# Reading a minibinder interface on a HEAT repeat protein

The target is a HEAT repeat domain-containing protein, or possibly one domain of it. The binder is a 91-residue helical minibinder.

Target sequence: MPNKTDKEIFTEIRAITKDKAQWNTAIDDVAAKLGDRYSTAVKAKALWLLGEMGLQYPLSVQPYIEQIAGYLQNDNPKLRERSVNALGRIGRANKDLILPYFDTMMNMRSDTAEAVRLAFVWACENIATNASELFCDKLEMFYELISDKGERVRIEAPEMFRVMGKRLPHSVEPYLKKLERFAEYDVHPVVRIHTSGAIRITKRALEESKNAANE

Starting binder: MTEEEKRQLLLVIKLAIQRNGHSFADGSASKKSLQEAAEDAVELSDGEPSVSAVFAELREALADEDGVSEELLDRLEADSRQQLRESFGLS

Modelled complex:
Amino acid sequence: MPNKTDKEIFTEIRAITKDKAQWNTAIDDVAAKLGDRYSTAVKAKALWLLGEMGLQYPLSVQPYIEQIAGYLQNDNPKLRERSVNALGRIGRANKDLILPYFDTMMNMRSDTAEAVRLAFVWACENIATNASELFCDKLEMFYELISDKGERVRIEAPEMFRVMGKRLPHSVEPYLKKLERFAEYDVHPVVRIHTSGAIRITKRALEESKNAANE
Amino acid sequence: MTEEEKRQLLLVIKLAIQRNGHSFADGSASKKSLQEAAEDAVELSDGEPSVSAVFAELREALADEDGVSEELLDRLEADSRQQLRESFGLS
């Protein structure tokens, strides 16, 4: 059989991406693109789509999760980025499927590649959306990331506080005074905007919790 | 368009997505999907990838995506075009 070019494979994956009704039956074909014969670029695309498919069909992606997680420590940062992103999407749908890899994912907060640290934050936002309790005692790492050397990481880290502040505001409450310094004084205007949003959402959720308790 | 110019275009778009993150309804999910669609548009282009061409593809790819409005895409396109012009002299 002649080997398909990367462009032909990308075209096939894009067609699958657009046809969400067929995702549950296409998962095995997409996972096959993680095979050793495929380029880094093809593997990266397949990892991304498996994450998206896992958000909708987590149990159908389950047979491939160990293989996906095997890329978390890959030498290539593109594959590390895509694997942690994929596990975040799967974990948003079903936290139990990614718990075996959770500690490995948390270590990626200090990855040498900015894109991997950003994908780590996004993965945590995804998981925390429906499983905020996993992060109730881990907010210090995201607080530190607001001062990360990478611009993309700095502007994203406050969004984790917005996710947690809405869902588990008492976990964010001890950080409010420290976050106010970033909201008021950070040199980056997006850090100021995102941190201000996180503070506002948290304060609103705390007030709603107080009102519900008084009824 | 050179490989470097393609990379610069993609970086500008990715940063625009993040700079407007407060406007995304579902947080990181829509941002990553937009970045992936932008990568596809630039990588698969046989023609001249441009901000307009990428955003035409994004509008088609994300027509059914919750939390990605036409107004958000318009803002992202304008932000990207401005930044590309100021930082790299591209359009």

The site runs across several target helices. It is rich in basic residues, including K45, K78, R82 and R152, interspersed with acids such as E81, E151 and E156 and the aromatic rings of W48 and W122.

Every structure here is predicted, and every binding outcome is computed from those structures rather than measured. Each variant mutates the running best, initially the starting binder, and is compared with it.

## 1. D to E at position 26

Under this mutation, predicted affinity goes down sharply. Binder D26 sits in a loop with no steady target contact, yet the variant cannot be placed reliably on the target. Glutamate keeps the charge and adds only a methylene, and the contacts do not explain the loss. We keep the starting binder.

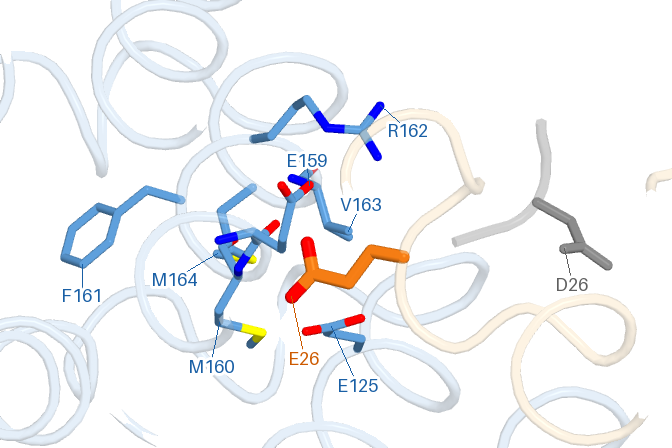
D to E at position 26, overlaid on the earlier pose near target E159 and R162, with the old side chain gray, the new one orange and target residues blue. In every panel, a dashed line is a polar contact in that particular model; the text goes by what most predictions agree on, which may be fewer bonds.

## 2. A to D at position 29

This mutation makes predicted binding much weaker. Binder A29, in the same loop, grazes target R89, R92 and N126. Nearby arginines might seem to welcome an acid, but no dependable binding mode emerges. Perhaps the short carboxylate would lose water without forming a good salt bridge. The running best is unchanged.

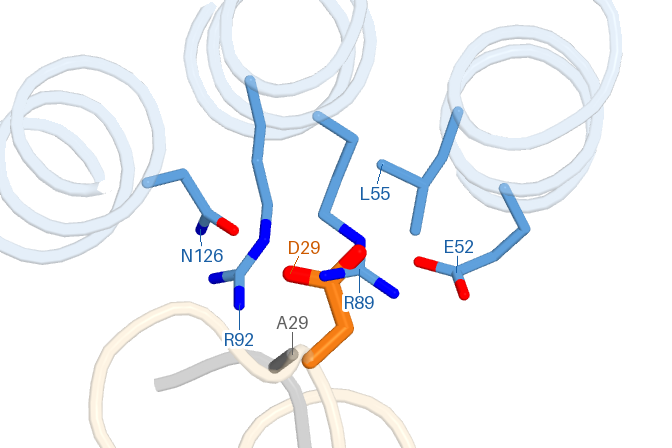
A to D at position 29, overlaid on the earlier pose beside target R89, R92 and N126.

## 3. A to L at position 29 and S to R at position 87

My guess is that this pair greatly strengthens binding, as the prediction indicates. Binder L29 gives up alanine's faint contacts. In helix 4, where serine had no steady partner, binder R87 forms a salt bridge with target E151.

The pose also shifts. Binder Q18 gains a hydrogen bond to target E156 but leaves L118, and binder L15 meets target E151. Binder K14 approaches target R152, while binder H22 leaves target I193 and H194. The new salt bridge plausibly helps, but neither mutation can be credited alone. Both enter the running best.

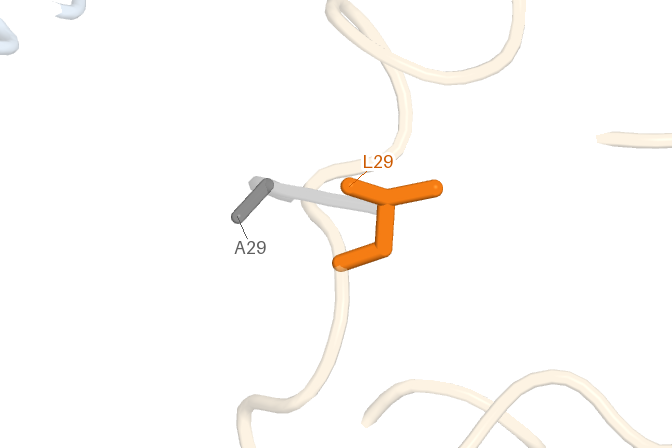
A to L at position 29, with the old binder overlaid on the new pose and no target residue near enough to draw.

## 4. Q to F at position 35 and L to A at position 44

Under these helix 2 mutations, modelled affinity falls steeply. Binder Q35 lies against target W122 and hydrogen-bonds to R152, while binder L44 rests on target R14. Phenylalanine cannot make that hydrogen bond, and alanine offers less surface. Either could explain why the variant's placement becomes uncertain. Neither is kept.

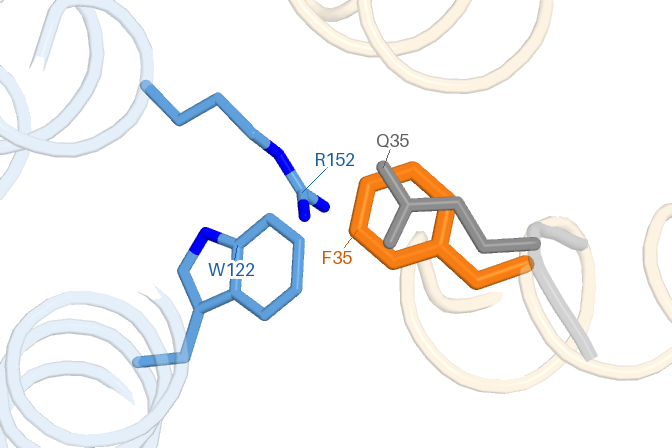
Q to F at position 35, overlaid on the earlier pose with target W122 and R152.

## 5. Q to F at position 18

This mutation makes computed binding far weaker. Binder Q18, in helix 1, nestles among target W122, R152, I155 and E156, hydrogen-bonding to E156 and to the side chain and backbone of R152. Phenylalanine yields no reliable pose, probably because it adds bulk while removing the amide. Q18 stays.

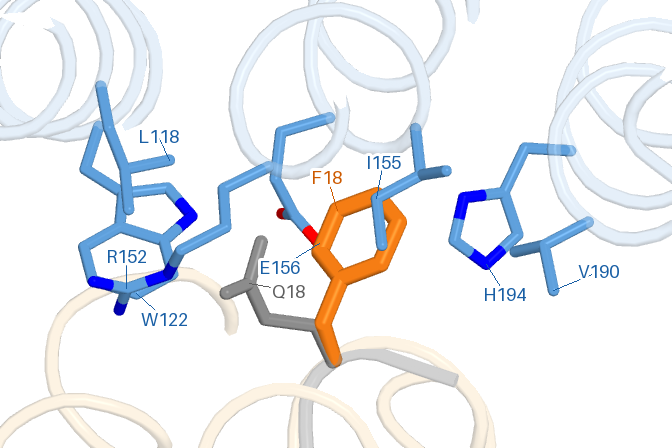
Q to F at position 18, overlaid on the earlier pose among target W122, R152, I155 and E156.

## 6. E to D at position 39 and E to L at position 43

I expect this pair to weaken binding greatly. In helix 2, binder E39 forms salt bridges with target K78 and R82, while binder E43 brushes target F10 and R14. The variant has no trustworthy placement. Aspartate may fall short of the basic partners, though its effect cannot be separated from leucine's. Both mutations are dropped.

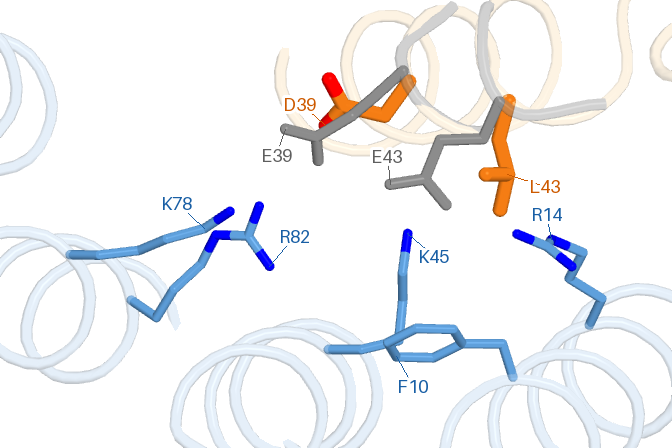
E to D at position 39 and E to L at position 43, overlaid on the earlier pose with target F10, R14, K78 and R82.

## 7. Q to Y at position 18

Under this mutation, predicted affinity drops sharply. The hydrogen-bond network of binder Q18 gives way to an uncertain pose. Tyrosine's hydroxyl does not rescue the ring, suggesting that the space beside target R152 and E156 suits a slim amide. We retain glutamine.

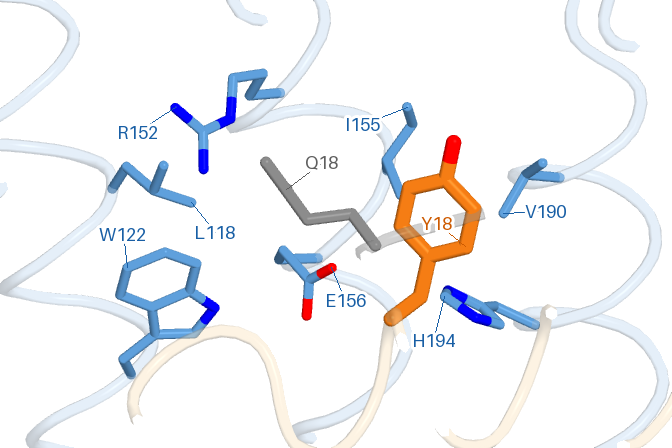
Q to Y at position 18, with target W122, R152, I155 and E156.

## 8. K to R at position 14

This mutation makes modelled binding weaker. Either side chain in binder helix 1 lies against target R152, putting positive charges close together. With arginine, binder Q18 regains packing with target L118 but loses it with E156, so the larger group may disturb its neighbour. Lysine stays.

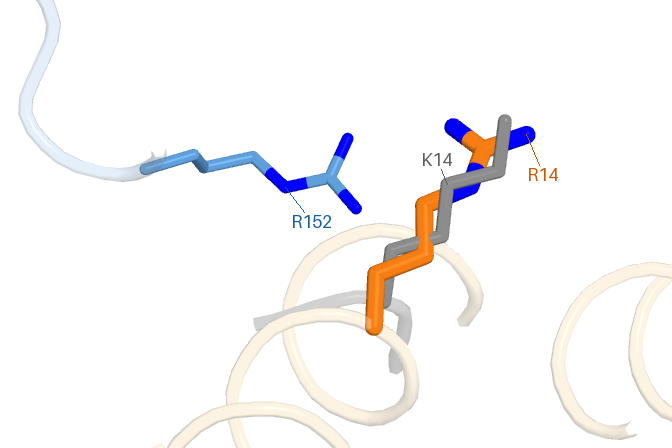
K to R at binder position 14, beside target R152.

## 9. Q to L at position 35 and D to E at position 40

The prediction is that this pair weakens binding severely. Leucine cannot reproduce the hydrogen bond from binder Q35 to target R152. Binder D40, also in helix 2, touches target R14 and pairs with K45, a fit that a longer acid might upset. No convincing pose emerges, and neither mutation is kept. Both nonpolar replacements of Q35 fare badly, but neither is tested alone.

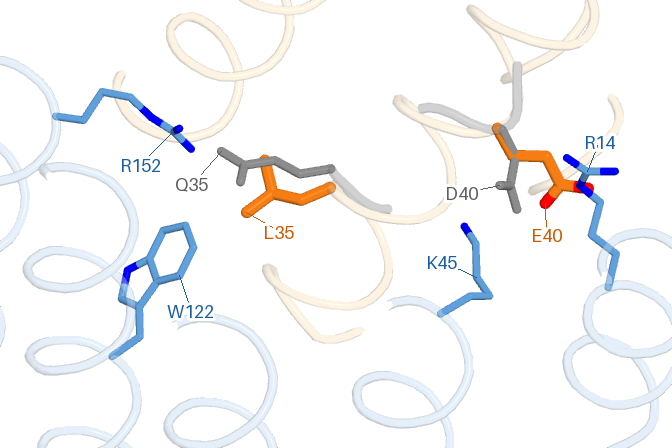
Q to L at position 35 and D to E at position 40, overlaid on the earlier pose with target R14, K45, W122 and R152.

## 10. L to Y at position 15

Under this helix 1 mutation, computed affinity goes down. Tyrosine contacts target E151 and R152, as leucine does. Binder D26 gains a salt bridge with target K166, but binder Q18 loses its packing against target E156, as in variant 8. That loss may outweigh the gain. We keep leucine.

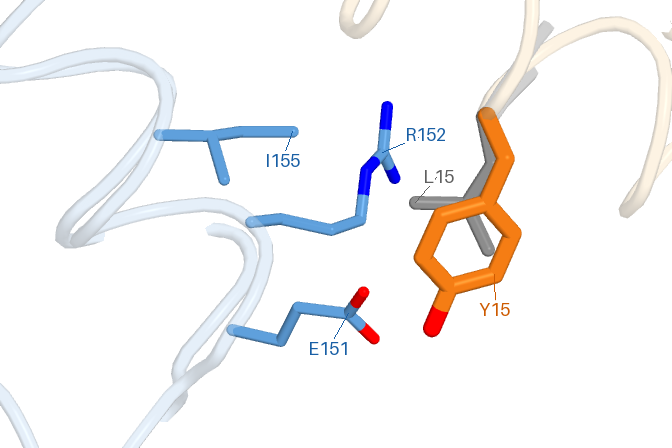
L to Y at position 15, with target E151, R152 and I155.

## 11. E to Q at position 43 and R to K at position 87

These mutations make predicted binding much weaker. Binder E43 only skims target F10 and R14, whereas binder R87 pairs with target E151. The variant's position on the target is unresolved. Lysine's shorter reach, the lost negative charge, or both may be responsible. The running best stands.

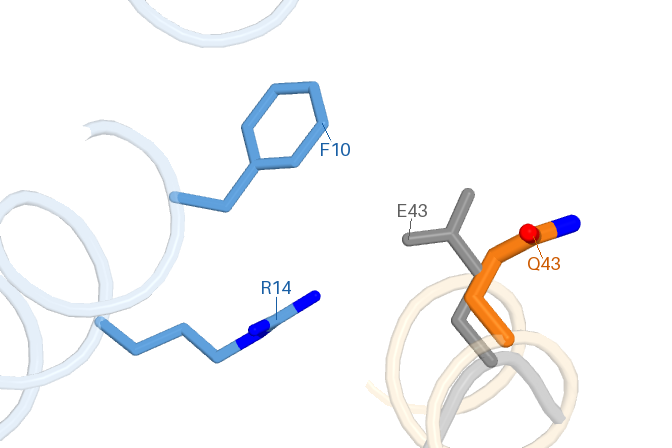
E to Q at position 43, overlaid on the earlier pose near target F10 and R14.

## 12. D to W at position 40 and E to D at position 65

I expect this pair to weaken binding a great deal. Tryptophan removes the charge that links binder D40 to target K45 and may crowd target R14. Aspartate shortens the loop residue, binder E65, that reaches target K20. Either could account for the lack of a reliable pose, and both are discarded.

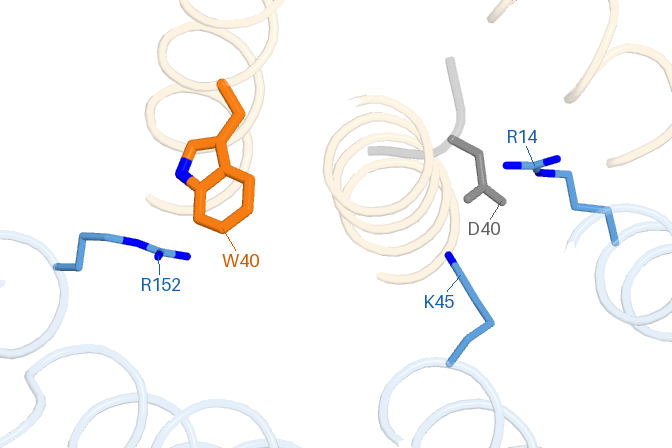
D to W at position 40, overlaid on the earlier pose with target R14, K45 and R152.

## 13. E to D at position 36

Under this helix 2 mutation, modelled affinity declines. Binder E36 bridges target K45 and R82 while resting on W48. Aspartate holds on to R82 alone and sits near the like-charged target E81. Binder S33 gains a hydrogen bond to target W48, but binder D40 leaves target R14. Glutamate's reach seems to matter, and it stays.

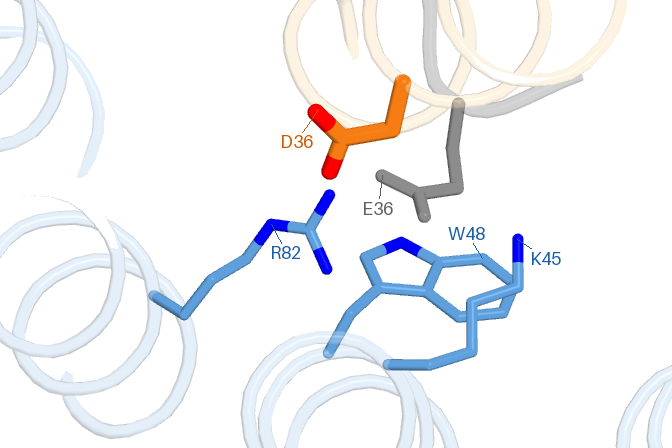
E to D at position 36, with target K45, W48 and R82.

## 14. K to E at position 32

This mutation makes predicted binding stronger. Binder K32, in helix 2, pairs with target E81 and touches W48, but lies near the positive R82. Glutamate gives these up, keeps the packing against target N85 and W122, and hydrogen-bonds to N126.

Binder K31 also gains a salt bridge with target E125, and binder R19 a backbone hydrogen bond to target H194. Relieved repulsion and new polar contacts probably outweigh the lost ion pair. E32 joins the running best.

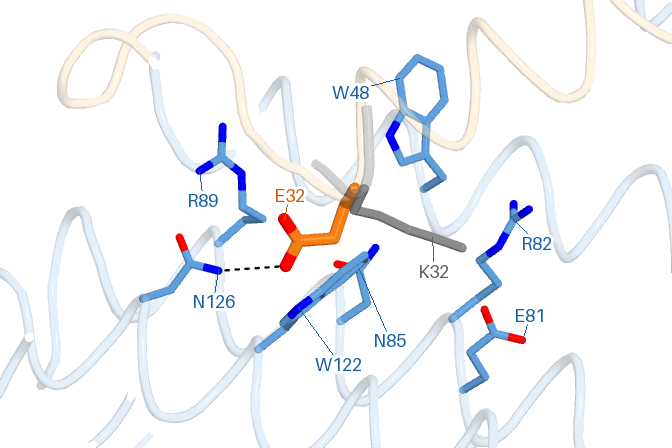
K to E at position 32, with target W48, E81, R82, N85, W122 and N126.

## 15. Q to Y at position 83

My guess, following the prediction, is that this mutation strengthens binding. Binder Q83, in helix 4, has no steady partner, and tyrosine only grazes target V190. Elsewhere, binder D26 gains salt bridges with target K166 and R167, and the backbone of binder A25 hydrogen-bonds to target R92, while binder L15 leaves target E151. The benefit may therefore be indirect, through better seating of the loop. Y83 is carried forward.

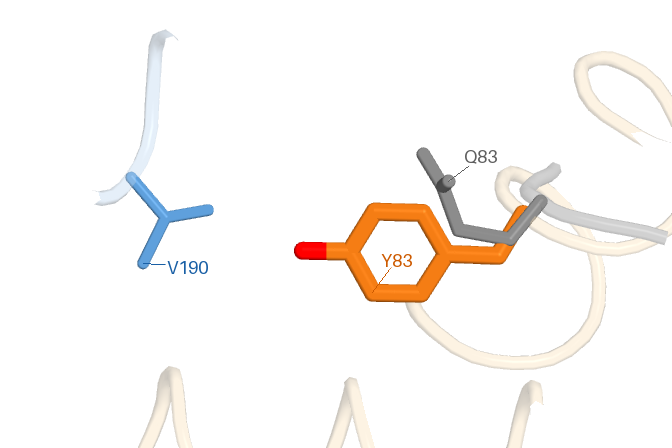
Q to Y at position 83, near target V190.

## What this target wants

The overall best is variant 15, carrying L29, E32, Y83 and R87. It is predicted to bind far better than the starting binder, with a confidently modelled interface.

Final binder: MTEEEKRQLLLVIKLAIQRNGHSFADGSLSKESLQEAAEDAVELSDGEPSVSAVFAELREALADEDGVSEELLDRLEADSRQYLRERFGLS

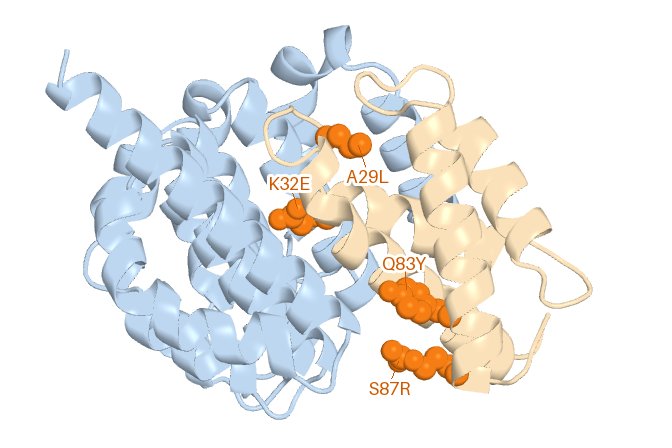
The final complex, with the target pale blue, the binder pale orange and side chains that differ from the start as orange spheres.

The predictions favor amides beside target W122 and R152: glutamine at binder position 18 and, less certainly, at 35. Along helix 2 they favor acids facing the target's basic patch, namely binder E32, E36, E39 and D40, with the clearest evidence for the first two.

Around this centre, binder K31 and R87 meet target acids, while binder D26 and E65 meet target bases. Tyrosine is favored at binder position 83 despite little direct contact. L29 and R87 are supported only as a pair.

The predictions disfavor aromatic rings at binder position 18, tyrosine at 15, arginine at 14 and aspartate at 29. They also warn that conserving charge is not enough: lengthening binder D26 or shortening E36 lowers computed affinity, so a side chain's length needs as much care as its charge.